# Mutating a minibinder against Suppressor of RPS4-RLD 1

The target was Suppressor of RPS4-RLD 1 from Mesangiospermae, possibly a single domain of it.

Target sequence: MESAISERQELAKLCSCRDWSKAIRVLDSLLAQSCVIQDICNRAFCYSKLELHKHVIRDCDKALQLEPTLLQAYILKESEWW

Starting minibinder: MLSLEELQIKLAKLLKSNKHPSKKDAKEILKLIEEIEEELAEKDEDFNIFEKQLIEELKKKIKKKYKIKQ

This is the structural model for those sequences.
């Protein structure tokens, strides 16, 4: 029941604490309110930390459909091979 | 002189095309990252929280794999 601004502050804290599961839940809430490309990529990043590789690729591809030159999405996809 | 947007596009294309980059390509990736960081700093900006962590991890992986000390 917090505003989007409060949820973004919570997101920053959760990422600092490496609570990726809670960070994903906050990002899901933000994405349900508004489709923000950066939130899609941030969720992919959290999925990558949980080693949920299929979810990482899905979110990166979704973001690339909206912005084909998004650097963050390519880095996330390529880092799965390294 | 390449703009910030042009640098980002160039880096994205290089990453997309190189599943197994050579040492030369790996150095170019690091150089492009540094150029982007410099352009952001000129504007008193930086990568966002998630991008910064991802960029730092990528730089570490490349330097370790190819034994680049910078």
């Amino acid at each position: 029941m917090e505003s989007a601004i409060s949820e973004r502050q919570e997101l920053a804290k959760l990422c600092s604490c490496r609570d990726w599961s809670k960070a994903i839940r906050v990002l899901d809430s933000l994405l349900a309110q508004s489709c923000v490309i950066q939130d899609i990529c941030n969720r992919a990043f959290c999925y990558s930390k949980l080693e949920l590789h299929k979810h990482v690729i899905r979110d990166c591809d979704k973001a690339l459909q909206l912005e084909p030159t998004l650097l963050q999405a390519y880095i996330l996809k390529e880092s799965e091979w390294w | 002189m390449l703009s910030l947007e042009e640098l980002q596009i160039k880096l994205a294309k290089l990453l997309k095309s190189n599943k197994h980059p050579s040492k030369k390509d790996a150095k170019e990736i690091l150089k492009l990252i540094e150029e982007i960081e410099e352009e952001l700093a000129e504007k008193d900006e930086d990568f966002n929280i998630f991008e910064k962590q991802l960029i730092e991890e990528l730089k570490k992986k490349i330097k370790k794999k190819y034994k680049i000390k910078q």

All structures and outcomes here came from computational prediction, not from measurements of binding.

## Variant 1: F50Q and E51Q

F50Q with E51Q left the modelled interaction about the same, so the starting design remained the parent. In binder helix 3, Phe50 had packed against target Leu11, Cys15, Asn42 and Phe45. Gln50 instead hydrogen-bonded to target Gln38 and Asn42, perhaps offsetting the lost packing. Position 51 still touched target Gln72.

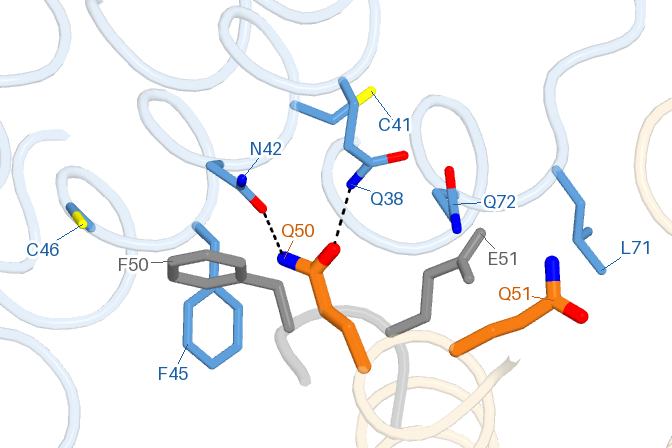
F50Q and E51Q, with old side chains gray, new ones orange, and target residues, including Gln38, Asn42 and Gln72, blue. Dashes in these pictures mark polar contacts in a single prediction; the text follows the consensus of the predictions, so the two can differ.

## Variant 2: L54Y and L58W

L54Y and L58W weakened the modelled interaction and were discarded. In helix 3, binder Leu54 had lain against target Phe45, Ile75 and Leu76, and binder Leu58 against Ile75. Large rings may have crowded this hydrophobic patch, but the variant could not be placed reliably.

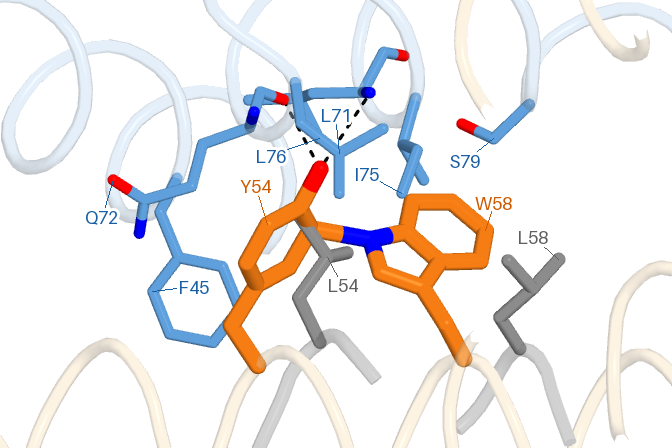
L54Y and L58W beside target Phe45, Ile75 and Leu76.

## Variant 3: L15G and N48S

With L15G and N48S, modelled strength hardly changed, and the parent stayed. Position 15 in binder helix 1 traded packing on target Ile75 for a backbone hydrogen bond with Glu78. Binder position 48 lost its hydrogen bond to target Gln38 and only grazed Gln72. The binder also shifted, its Leu7 and Gln8 replacing its Leu11 and Ile9 against target Leu71 and Thr69, which may have compensated.

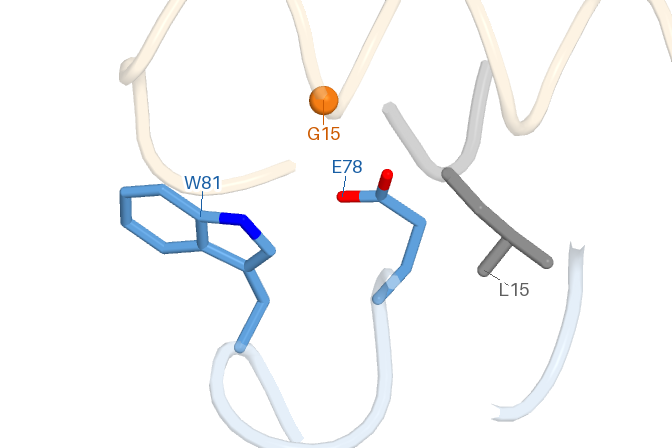
L15G near target Glu78 and Trp81, with the old binder laid onto the new pose.

## Variant 4: N48Q and I49V

N48Q and I49V made little difference to the modelled interaction and were not kept. These helix 3 positions lost, respectively, a hydrogen bond to target Gln38 and a marginal contact with Ala12, while binder Leu54 gained target Gln72. The hydrogen bond appeared dispensable.

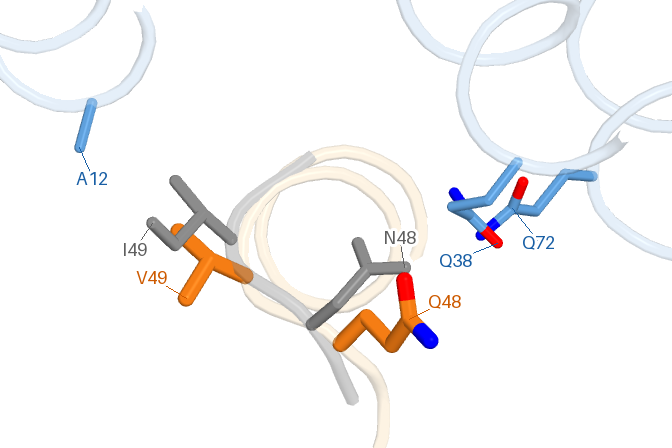
N48Q and I49V with target Ala12, Gln38 and Gln72.

## Variant 5: K19L and L54H

The modelled interaction grew weaker with K19L and L54H, so the parent stood. Lys19, in a binder loop, had rested on target Trp81. Polar histidine at binder position 54 may have suited the Phe45 patch on the target poorly, though no dependable pose emerged to show this.

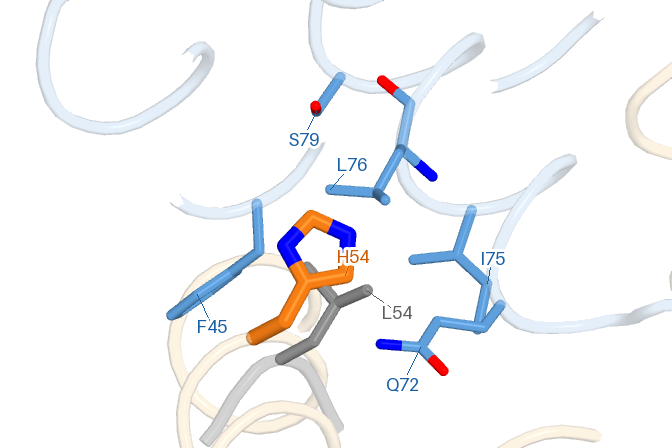
L54H beside target Phe45, Ile75 and Leu76.

## Variant 6: K16E and N48H

K16E plus N48H roughly matched the parent in modelled strength and was set aside. Binder position 16, in helix 1, leaned on target Tyr74 with either charge, suggesting that its carbon chain made the contact. Binder His48 lost the bond to target Gln38.

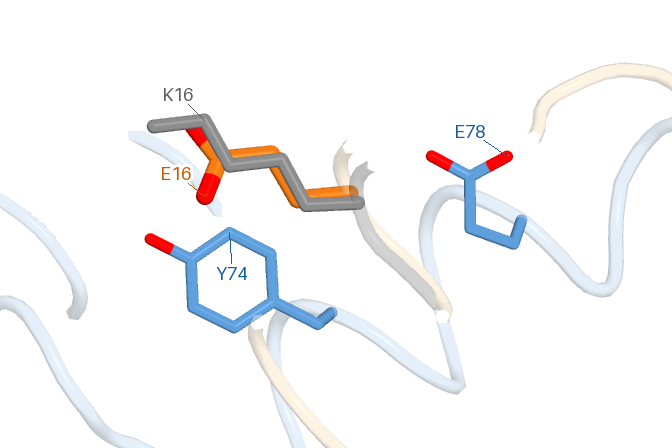
K16E with target Tyr74 and Glu78.

## Variant 7: L15F and I49K

L15F and I49K gave a weaker modelled interaction and were dropped. Binder Leu15 had packed on target Ile75, while binder Ile49 had brushed Ala12. Either a rigid ring or a new charge could have been unfavorable, but the variant's placement was too uncertain to tell.

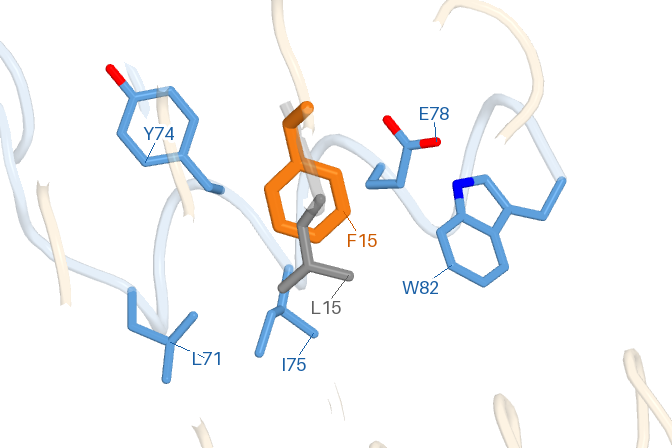
L15F among target Leu71, Tyr74, Ile75 and Trp82.

## Variant 8: L15H and Y66F

Combining L15H with Y66F also weakened the modelled interaction, leaving the parent in place. No reliable pose resulted. Because Tyr66 in binder helix 3 had made no lasting contact, a polar ring beside target Ile75 was the likelier, though unproven, cause.

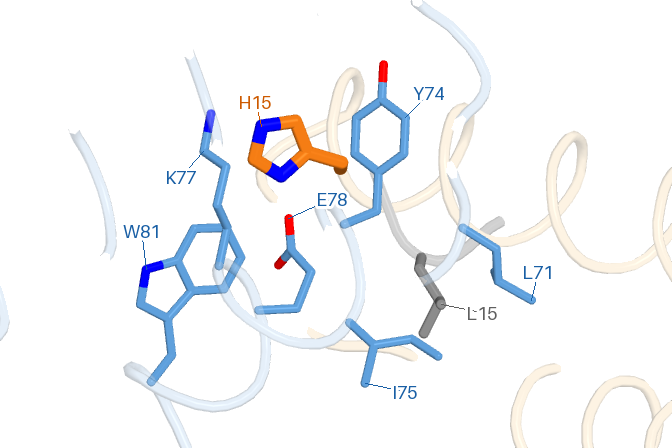
L15H near target Tyr74, Ile75 and Trp81, with the variant laid onto the parent's pose.

## Variant 9: K19L and L54I

K19L with L54I held the modelled interaction about level and was not adopted. Binder Leu19 still met target Trp81, and binder Ile54 retained target Phe45, Ile75 and Leu76 while adding Gln72. Variant 5 differed only at position 54, so isoleucine outperformed histidine there, probably by matching the hydrophobic surface.

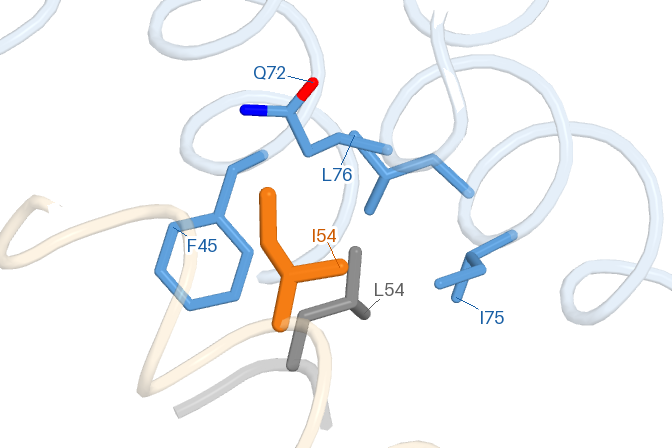
L54I with target Phe45, Gln72, Ile75 and Leu76.

## Variant 10: L15M and E57D

L15M and E57D strengthened the modelled interaction, and this variant became the parent. Binder Met15 kept target Ile75 and reached Trp82, its flexible chain perhaps fitting where rings had not. In helix 3, the shorter Asp57 preserved a salt bridge to target Lys49. Binder Ala12, Phe50 and Leu54 also gained target Leu71, Cys46 and Gln72, respectively. Neither mutation could be credited alone.

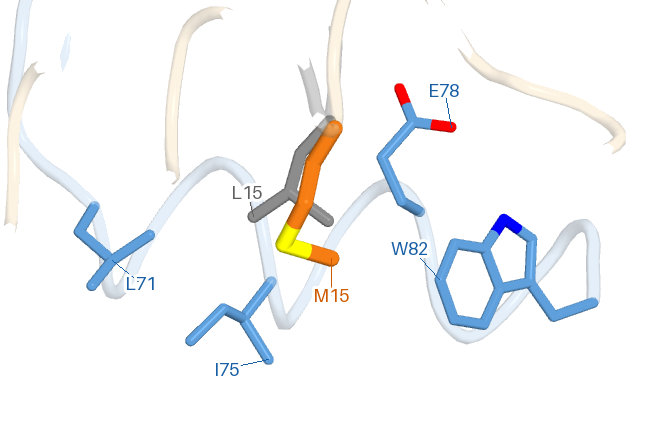
L15M beside target Ile75 and Trp82.

## Variant 11: A12L and K61F

With A12L and K61F, the modelled interaction became stronger, and both were carried forward. In binder helix 1, the larger Leu12 added target Thr69 to Leu71 and Tyr74. In helix 3, Phe61 gave up lysine's hydrogen bond to the backbone of target Ser79 but stayed against Trp82. Added nonpolar surface plausibly helped, even though binder Met15, Pro21 and Ile62 all left Trp82, with Met15 gaining target Tyr74.

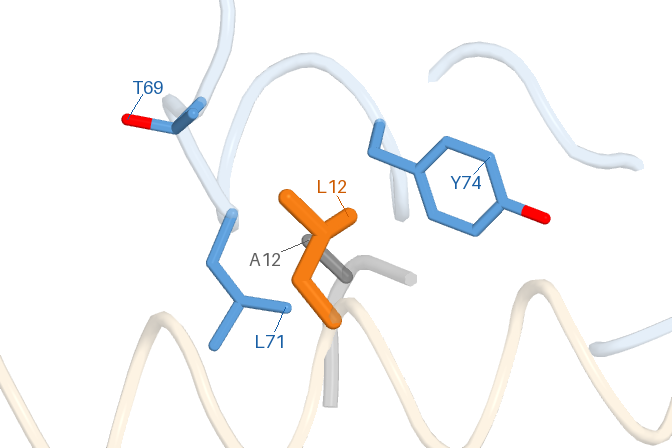
A12L with target Thr69, Leu71 and Tyr74.

## Variant 12: K27E and D46E

K27E and D46E made the modelled interaction far weaker and were rejected. Position 27 in binder helix 2 had no stable contact before or after. In helix 3, Asp46 had packed on target Ala12, whereas Glu46 only skimmed Arg8 and Gln9. Binder Met15 lost target Ile75, and binder Lys19 lost a salt bridge to target Glu78. These losses may have contributed, but did not clearly explain so large a decline.

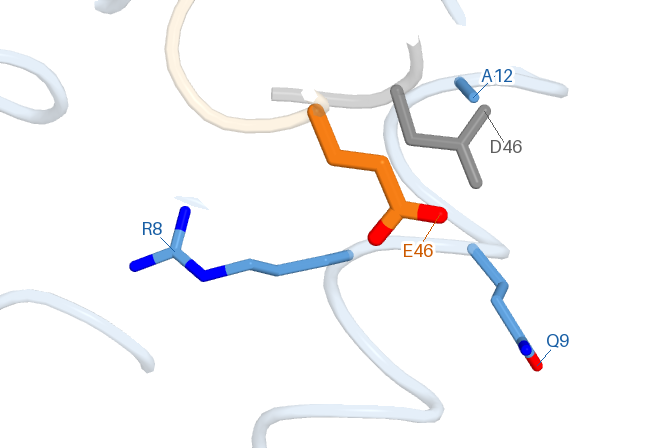
D46E near target Arg8, Gln9 and Ala12.

## Variant 13: D46F and F47H

D46F and F47H brought no clear change in modelled strength, and the parent was retained. In binder helix 3, Phe46 covered target Gln9 as well as Ala12, while His47 lost target Arg8 and scarcely reached Gln38. Gain and loss may have balanced. Binder Lys19 again lost its salt bridge, making that an unlikely sole explanation for variant 12.

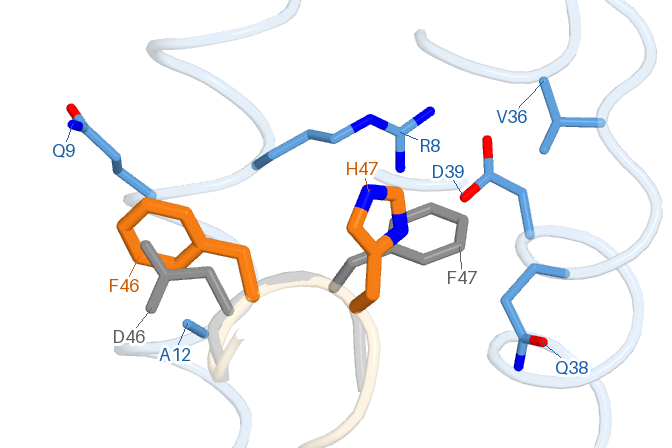
D46F and F47H with target Arg8, Gln9, Ala12 and Gln38.

## Variant 14: N18I and F47E

N18I together with F47E produced a stronger modelled interaction and a new parent. Binder Asn18, in a loop, had lacked a steady partner, but Ile18 packed against target Trp81. Binder Glu47 gave up phenylalanine's contacts with target Arg8 and Gln38, and binder Lys19 lost its salt bridge. Hydrophobic contact with the tryptophan ring may have outweighed these losses, although neither mutation was tested alone.

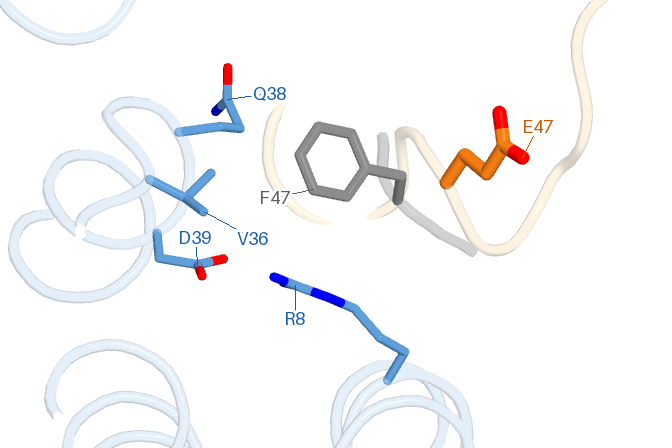
F47E near target Arg8, Gln38 and Asp39.

## Variant 15: Q8K and Q53L

After Q8K and Q53L, the modelled interaction was weaker, so neither was kept. Position 8 in binder helix 1 still touched target Leu71. In helix 3, Leu53 retained target Phe45 but could not make glutamine's hydrogen bond to Arg18. Binder Met15 also lost target Ile75, and either loss could have mattered.

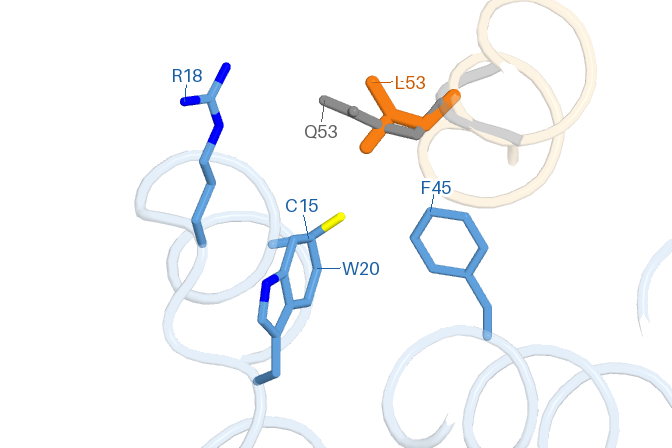
Q53L beside target Arg18 and Phe45.

## Variant 16: L30I and I49A

L30I and I49A left modelled strength essentially unchanged, and the parent stayed. Position 30 in binder helix 2 remained off the interface. Binder Ala49 kept target Ala12 and Cys15 but lost Ser16, while binder Phe50 gained target Trp20 and Ala23, possibly in compensation.

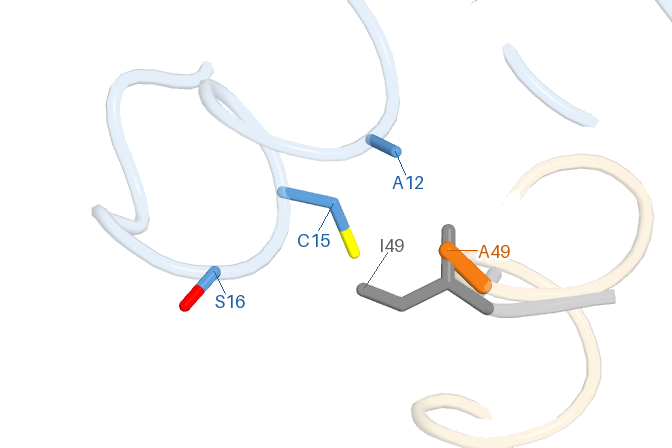
I49A with target Ala12, Cys15 and Ser16.

## The design carrying A12L, L15M, N18I, F47E, E57D and K61F

Variant 14 was the best overall, with a confidently predicted interface and a far stronger modelled interaction than the starting design.

Final sequence: MLSLEELQIKLLKLMKSIKHPSKKDAKEILKLIEEIEEELAEKDEDENIFEKQLIEDLKKFIKKKYKIKQ

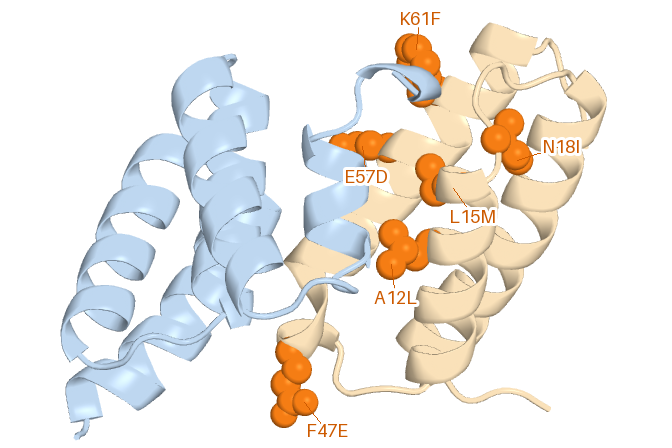
The final complex, with the target pale blue, the binder pale orange and mutated side chains as orange spheres.

The predictions favored broad hydrophobic coverage of this target. Binder Leu12 and the flexible Met15 covered target Thr69, Tyr74 and Ile75, while binder Ile18 and Phe61 met target Trp81, with Phe61 also on Trp82. Binder Phe50 sat against the target patch around Cys15 and Phe45, although glutamine was tolerated there. The aliphatic binder residues Leu54 and Leu58 packed around target Ile75. Among polar contacts, the best design kept an acid at position 57 for target Lys49 and a hydrogen-bonding glutamine at 53 for target Arg18. Binder positions 47 and 48 accepted varied side chains.

The predictions disfavored histidine at binder position 54. More tentatively, because mutations came in pairs, they argued against rings at 15, bulky aromatics at 54 and 58, and the combinations K27E with D46E and Q8K with Q53L.